# Nanobody mutations against putative regulatory protein J6B35_06310

The target is the bacterial putative regulatory protein J6B35_06310.

Target sequence: MKLVNIGFGNLINADRVVAVISPESAPAKRMIQECKERAQLIDATHGRKTKGVIITDSDNVVLSFLTAEQLLARFNDQKGGQGFGFEE

Starting nanobody, numbered sequentially along the chain: EVQLQASGGGFVQPGGSLRLSCAASGYTFSARIMGWFRQAPGKEREFVSAIIKPGGSYTYYADSVKGRFTISRDNSKNTVYLQMNSLRAEDTATYYCAPILGLSDSGSGVFVLYWGQGTQVTVSS

The two are predicted to dock like this:
């Protein structure tokens, strides 16, 4: 079990994280609202602006004030990943 | 071990259509964000489309393909599709499917977990 701080000392098991996305796109906003309506949204922002959305291998979605880039960097230290970078 | 197999490529005239398929084996397909990418000879691999979950409301497209390409998925078959209409010579490339680990802002950054085998699409007269 690999625990990662996603802001304010909130820990998530990185092994259960499938992906991280930005909250700014229309698809992301729609997914967040759907999860909220189904009581499947976990708000870990502590009232700060949501900057990252964590998709888990359950039906739950977790909100963080960390950006998708920051979250992914923390999760990659635990999982080892490959992709196109954010550096564009 | 997870394997990705893209298929459905071929030769087509400008204005024609093709449908690509990408079958995945392995667990948790239904939870993954799936994407299509392409690489023309001498160019860098580029993002084409992504889908979070079934439904047209959960899709992303590169500007160059909006209105012409449609991504979809069938979780019961562990398969993602790309319907390509109104094809142009510029769409000629090897097309790859991949699970997306991260998706920051639209078009600014895409992190791919791993690559599968590609399928060739050639659009010419």
């Amino acid at each position: 079990m690999k625990l990662v701080n996603i802001g304010f000392g909130n820990l998530i098991n990185a092994d259960r994280v499938v992906a991280v996305i930005s909250p700014e796109s229309a698809p992301a906003k729609r997914m967040i609202q759907e999860c909220k309506e189904r009581a499947q949204l976990i708000d870990a922002t502590h009232g700060r602006k949501t900057k990252g959305v964590i998709i888990t291998d359950s039906d739950n979605v977790v909100l963080s004030f960390l950006t998708a880039e920051q979250l992914l960097a923390r999760f990659n230290d635990q999982k080892g990943g490959q992709g196109f970078g954010f550096e564009e | 071990e997870v394997q990705l197999q893209a298929s459905g490529g071929g030769f087509v005239q400008p204005g024609g259509s093709l449908r690509l398929s990408c079958a995945a084996s392995g667990y948790t397909f239904s939870a993954r964000i799936m994407g299509w990418f392409r690489q023309a000879p001498g160019k860098e691999r580029e993002f084409v489309s992504a889908i979070i979950k079934p439904g047209g409301s959960y899709t992303y497209y590169a500007d160059s393909v909006k209105g012409r390409f449609t991504i979809s998925r069938d979780n019961s078959k562990n398969t993602v599709y790309l319907q390509m209409n109104s094809l142009r010579a510029e769409d000629t490339a090897t097309y790859y499917c991949a699970p997306i680990l991260g998706l920051s802002d639209s078009g600014s950054g895409v992190f791919v977990l791993y690559w599968g085998q590609g399928t060739q699409v050639t659009v010419s007269s």

Every structure and binding effect described here is a computational prediction, not a measurement.

## G102→A and V112→P

The complex between the target and the G102→A, V112→P mutant is predicted to be far less tight than that of the starting template. Both original CDR3 residues only graze the target, G102 at V20 and L72, and V112 at F84. The mutant has no reliable pose. Losing glycine and adding proline both restrict a backbone, which may distort the loop.

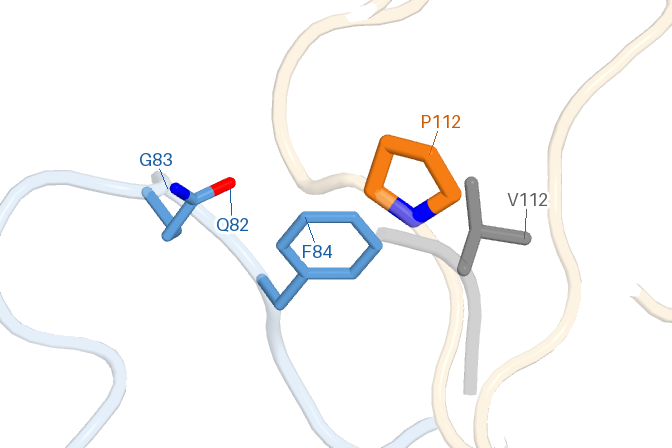
V112→P beside target Q82, G83 and F84, with the old side chain gray, the new one orange and target residues blue. Throughout, dashed lines are the polar contacts of just the one model drawn; some don't hold up in repeat predictions, and the text doesn't count them.

## A31→S and R32→Y

Once A31→S and R32→Y are introduced, the predicted interaction weakens. In the template, both CDR1 residues rest against target V18. The mutant cannot be placed with confidence, so disturbed packing at that valine is only a possible cause.

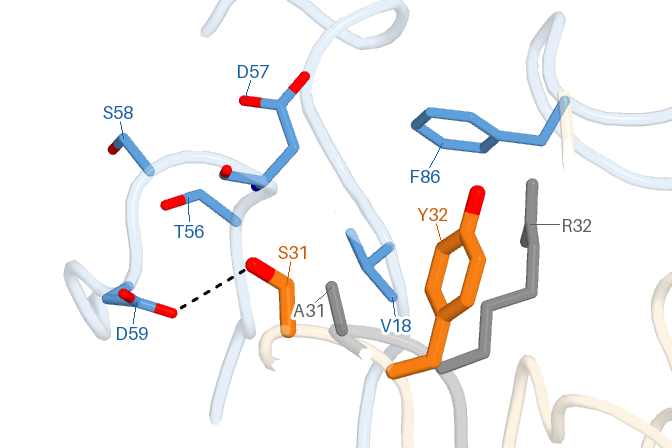
A31→S and R32→Y near target V18, D57, S58 and D59.

## D105→Y and F111→M

The D105→Y, F111→M mutant's modelled grip is looser than the template's. In CDR3, D105 hydrogen-bonds to target S22, while F111 lies against target L72 and F86. Either contact could suffer, but no dependable pose shows which.

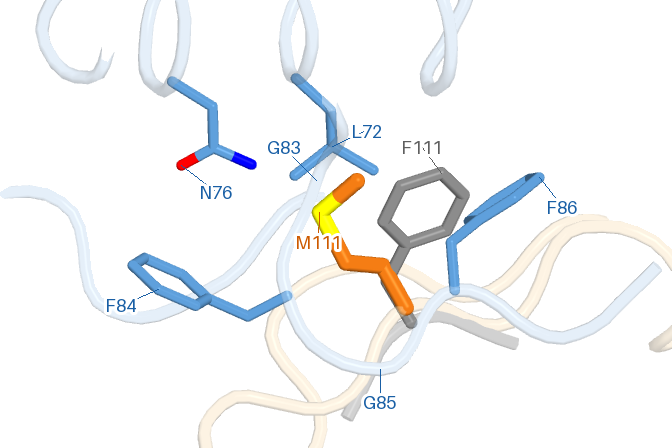
F111→M among target L72, N76, F84 and F86.

## I33→V and V110→A

With I33→V and V110→A, the complex is predicted to hold together more tightly, and this mutant becomes the template. In CDR1, the shorter V33 keeps target A19 but loses target I55. In CDR3, a glancing contact from V110 to target F86 gives way to a main-chain hydrogen bond between A110 and target F84. A smaller side chain may let the backbones approach, though neither mutation is tested alone.

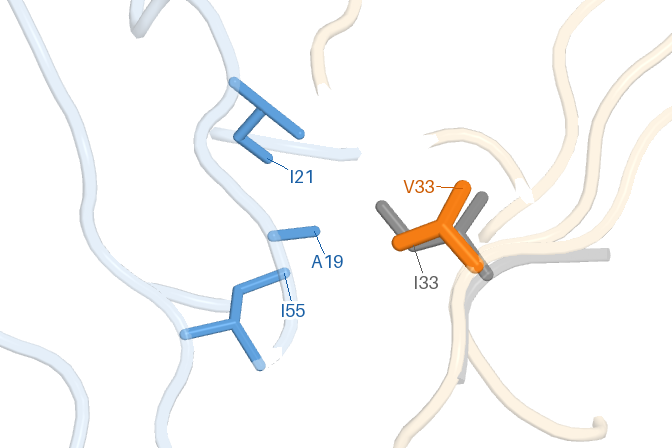
I33→V beside target A19, I21 and I55.

## Y58→W and I100→V

Introducing Y58→W and I100→V weakens the computed interaction. Y58 in CDR2 lies along target R30 and M31 and hydrogen-bonds to target E34. Tryptophan keeps M31 and the bond but trades packing at R30 for E34, while binder I52 gains target M31. Binder position 100 stays marginal. These small changes do not clearly explain the loss.

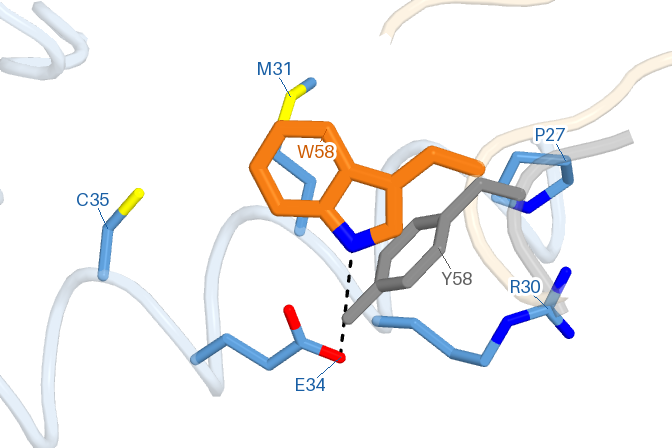
Y58→W beside target P27, R30, M31 and E34.

## I52→Y and F111→L

The I52→Y, F111→L mutant's predicted grip is far looser than before. In the template, I52 in CDR2 sits against target P27, and F111 contacts target L72 and G81 to G83. No trustworthy pose emerges. Tyrosine may be too bulky beside the target helix, but its effect cannot be separated from the leucine's.

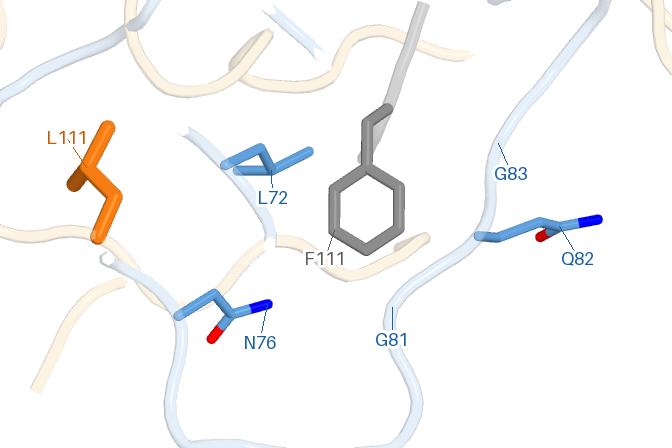
F111→L near target L72, N76 and G81 to G83, with the mutant laid onto the template's pose.

## F29→S and P54→I

The F29→S, P54→I mutant is predicted to form a far tighter complex and becomes the template. Neither original residue holds a steady target contact. Now I54 in CDR2 nestles against target M31, D59 and V61 and makes a backbone hydrogen bond to target R38, while S29 in CDR1 only brushes target V18 and D57.

Binder R32 also gains a salt bridge to target D59, plus packing and a hydrogen bond to the backbone of target D57. Binder K53 no longer sits near the like charge of target R38, although binder S57 and Y60 lose packing at target R30 and S25. Added hydrophobic contact and better charge pairing plausibly explain the gain, which belongs to the pair of mutations.

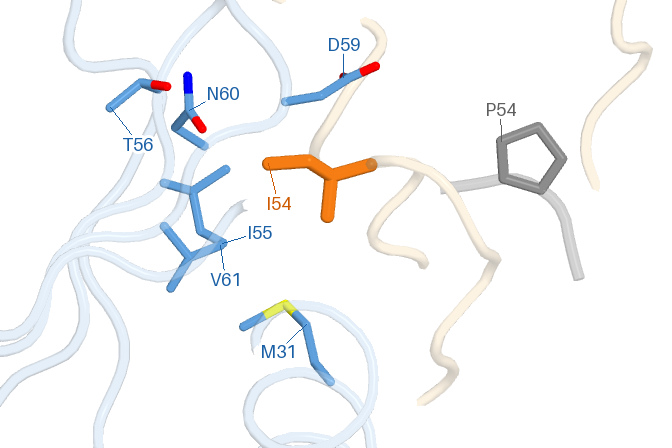
P54→I among target M31, I55, D59 and V61, with the old binder laid onto the new pose.

## R32→F and F111→D

Once R32→F and F111→D are in place, the predicted interaction weakens sharply. The pose is uncertain, but phenylalanine cannot reproduce arginine's salt bridge to target D59 or its hydrogen bond to the target D57 backbone. Aspartate, meanwhile, is a poor substitute for a ring lying against target L72, F84 and F86.

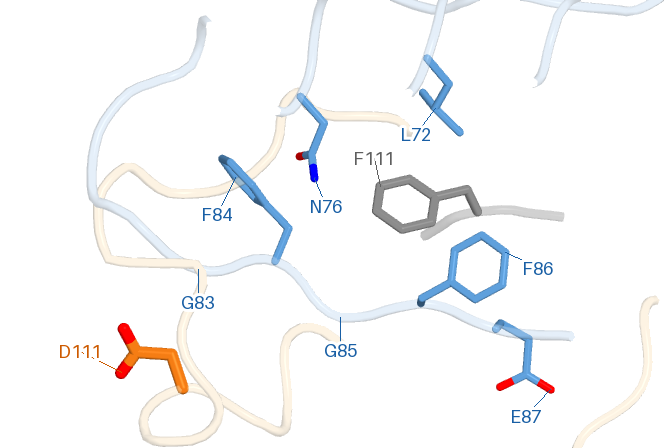
F111→D near target L72, N76, F84 and F86, with the mutant laid onto the template's pose.

## S29→T and S108→A

The S29→T, S108→A mutant's computed grip is about the same as before, and the template stays. Binder T29 loses serine's faint contacts with target V18 and D57, and A108 in CDR3 picks up an equally faint one with target F84. Both positions appear peripheral in this pose.

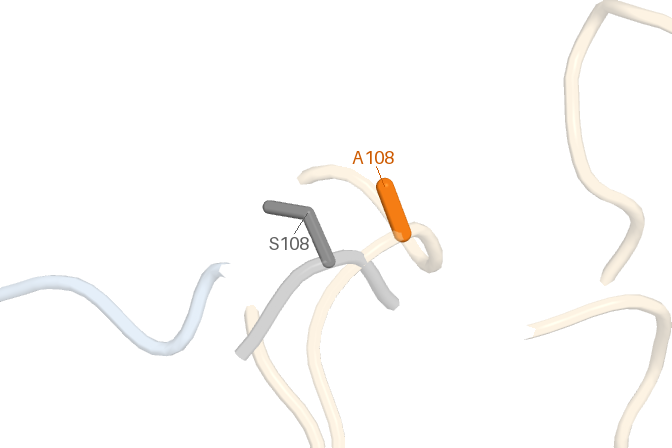
S108→A, with no target residue close enough to be drawn.

## G102→I and L113→M

The complex with the G102→I, L113→M mutant is predicted to be less tight than the template's. Binder I102 packs against target L72, which glycine only grazes, but M113 in CDR3 gives up leucine's contact with target F84. That loss may outweigh the gain, or the β-branched isoleucine may fit the loop poorly.

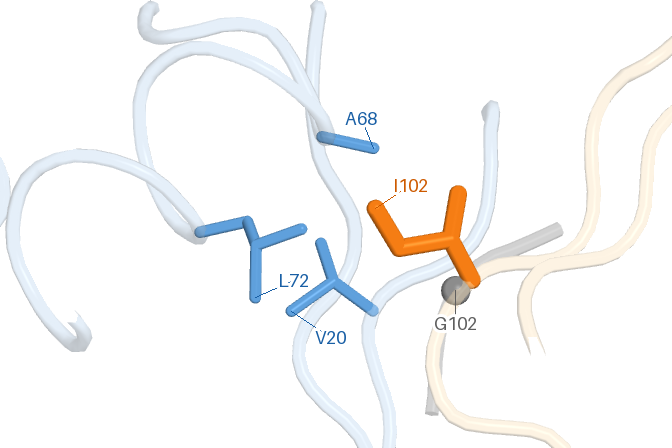
G102→I beside target V20, A68 and L72.

## R32→D and V33→H

With R32→D and V33→H introduced, the modelled interaction weakens greatly. There is no reliable pose, but both changes look chemically mismatched. Aspartate would put a negative charge where arginine pairs with target D59. Histidine would bring a larger, polar ring to valine's hydrophobic seat on target V18, A19 and I55.

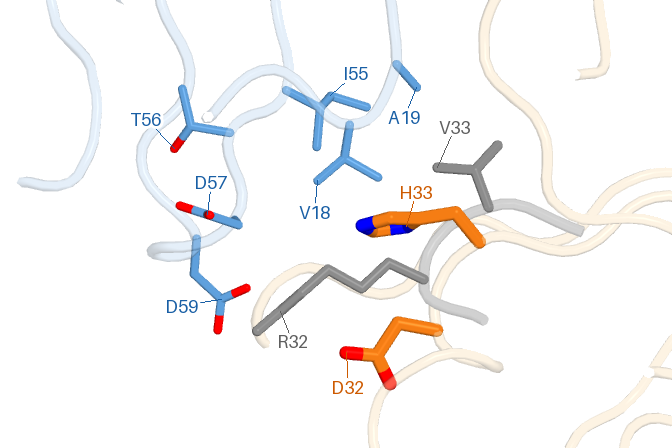
R32→D and V33→H near target V18, A19, I55, D57 and D59.

## V112→M and L113→H

The V112→M, L113→H mutant's predicted hold is looser than the template's. Binder M112 loses valine's light contacts with target F84, G85 and E87, and H113 meets target Q82 instead of F84. Binder D105 gains a hydrogen bond to target S22, perhaps too little to offset the lost hydrophobic contact.

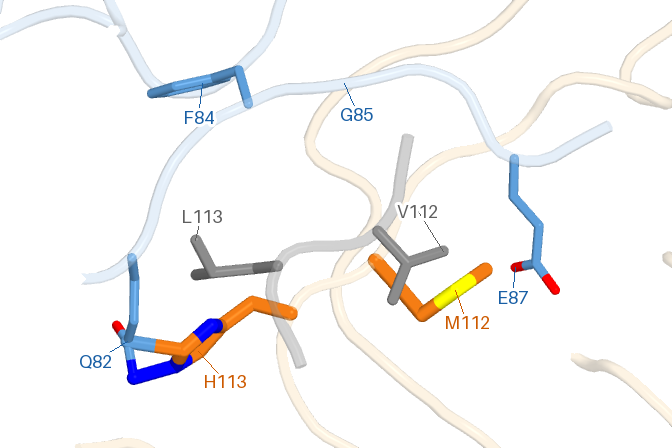
V112→M and L113→H near target Q82, F84, G85 and E87.

## L103→T and F111→Y

The L103→T, F111→Y mutant is expected to bind less tightly than the template. L103 in CDR3 pairs its backbone with those of target V20 and S22 and rests on target I21. Threonine keeps V20 and I21 and still bonds to S22, though no longer main chain to main chain.

Binder Y111 keeps target L72 and hydrogen-bonds to target E69, but leaves target N76 and F84 to F86. Binder D105 gains bonds to target T67 and E69. The new polar contacts may not repay the lost backbone pairing and packing.

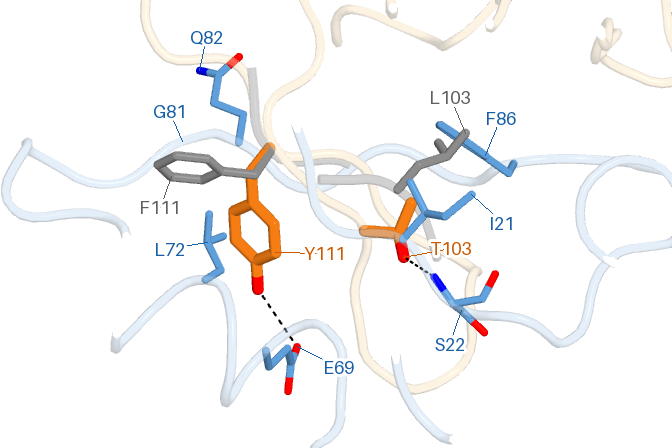
L103→T and F111→Y near target I21, S22, E69 and L72.

## I100→R and L101→Y

Once I100→R and L101→Y enter CDR3, the predicted interaction becomes much weaker. Y101 retains leucine's main-chain bond to target V20. R100 presses on target V18, which isoleucine only skims, but brings its positive charge near target K79. The binder shifts, possibly through repulsion or added bulk: its R32 loses target V18, V33 loses target I55, and Y60 loses its bond to target S25.

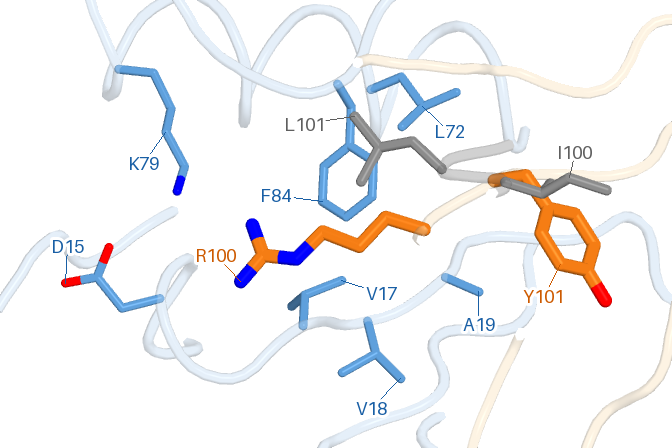
I100→R and L101→Y near target V18, A19, L72 and K79.

## A110→T and F111→Y

The A110→T, F111→Y mutant's modelled grip is neither clearly tighter nor looser, so the template stays. Binder T110, like alanine, only brushes target F86. Binder Y111 keeps target L72 and F84 while dropping N76, G85 and F86, which suggests those contacts are dispensable.

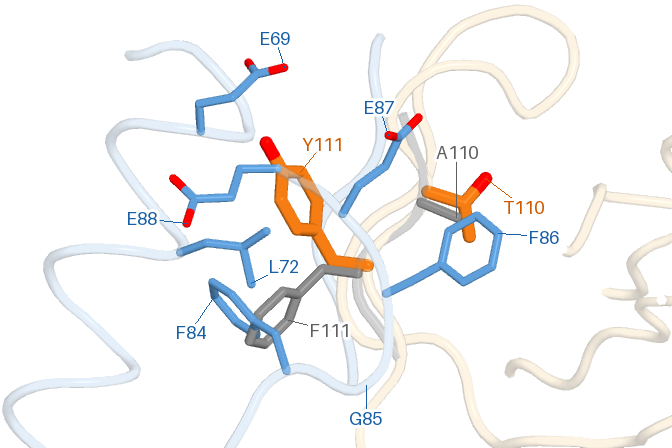
A110→T and F111→Y near target L72, F84, F86 and E87.

## G102→L and F111→K

The complex with the G102→L, F111→K mutant is predicted to be tighter, and both mutations join the template. Where glycine hardly reaches the target, L102 packs against target V20, A68, E69 and L72, spanning a strand and a helix. Binder K111 gives up the ring's broad contacts and just grazes target L72. Leucine's packing plausibly more than compensates, although neither mutation is isolated.

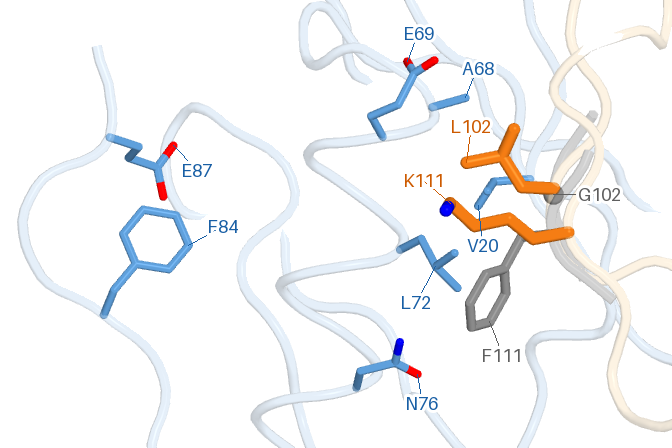
G102→L and F111→K near target V20, A68, E69, L72 and F84.

## L101→N and K111→Q

Introducing L101→N and K111→Q greatly weakens the computed interaction. Binder N101 loses leucine's main-chain bond to target V20 and bonds to target K79 instead. Binder Q111 leaves target L72 for N76 and G81. The pose moves, with binder V33 sliding from target A19 to V18. The new polar partners may draw CDR3 off the target strand.

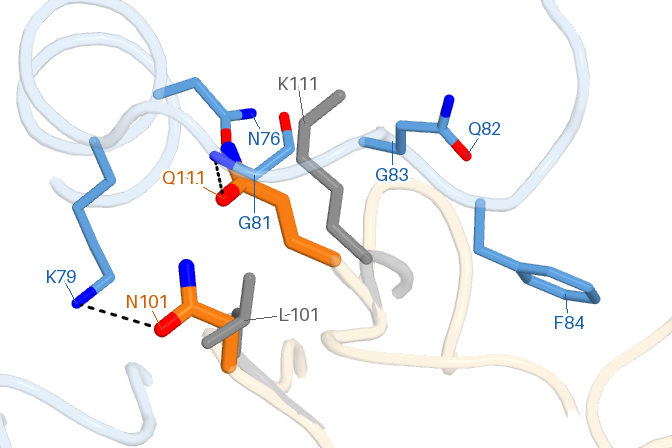
L101→N and K111→Q near target N76, K79 and G81, with the old binder laid onto the new pose.

## R32→N and Y58→W

The R32→N, Y58→W mutant's predicted grip is far looser than the template's. Short, neutral N32 loses arginine's salt bridge to target D59 and its bonds to the backbones of target D57 and S58. Binder W58 still lies along target R30, M31 and E34, but lacks tyrosine's hydrogen bonds to E34 and R38. The pose shifts, and binder I54 and D105 lose bonds to target R38 and E24. Removing two polar anchors together probably explains the drop.

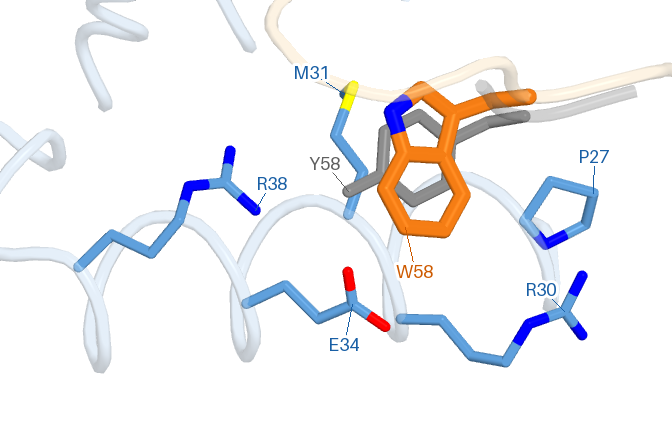
Y58→W beside target R30, M31, E34 and R38.

## The best design and what the target favors

The best design carries F29→S, I33→V, P54→I, G102→L, V110→A and F111→K. It is predicted to bind far more tightly than the starting nanobody, through a confidently modelled interface.

Final sequence: EVQLQASGGGFVQPGGSLRLSCAASGYTSSARVMGWFRQAPGKEREFVSAIIKIGGSYTYYADSVKGRFTISRDNSKNTVYLQMNSLRAEDTATYYCAPILLLSDSGSGAKVLYWGQGTQVTVSS

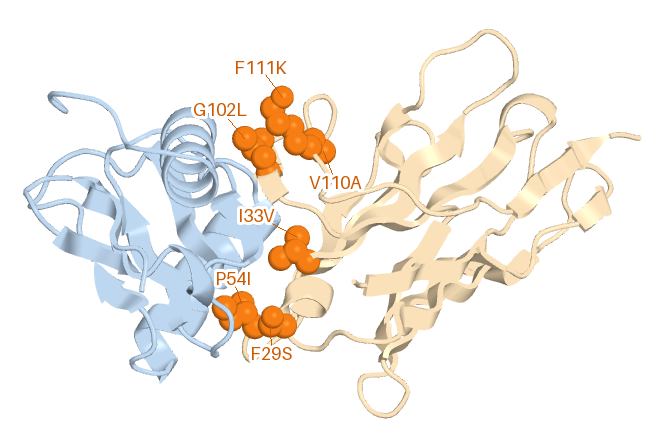
The whole final complex, with the target pale blue, the binder pale orange and side chains that differ from the start as orange spheres.

The predictions favor a CDR3 that pairs its backbone with target V20 and S22 through L101 and L103, with L102 reaching the target helix at A68, E69 and L72. They also favor aliphatic side chains at binder positions 33, 52 and 54, covering target A19, I21, M31, I55 and V61.

Polar anchors surround this hydrophobic core. The models prefer arginine at binder position 32 for the acidic target loop from D57 to D59, and tyrosine at 58 for target E34 and R38. Binder Y60 and D105 add hydrogen bonds around target E24 and S25. Binder positions 29, 108 and 110 appear to accept more than one small side chain, and 111 need not be aromatic when L102 is present.

Because the mutations come in pairs, single-residue preferences are inferences. With that limit, the predictions argue against replacing binder R32, placing tryptophan at 58 or bulky polar rings at 33 or 52, bringing positive charge near target K79 from position 100, or disrupting the CDR3 backbone pairing.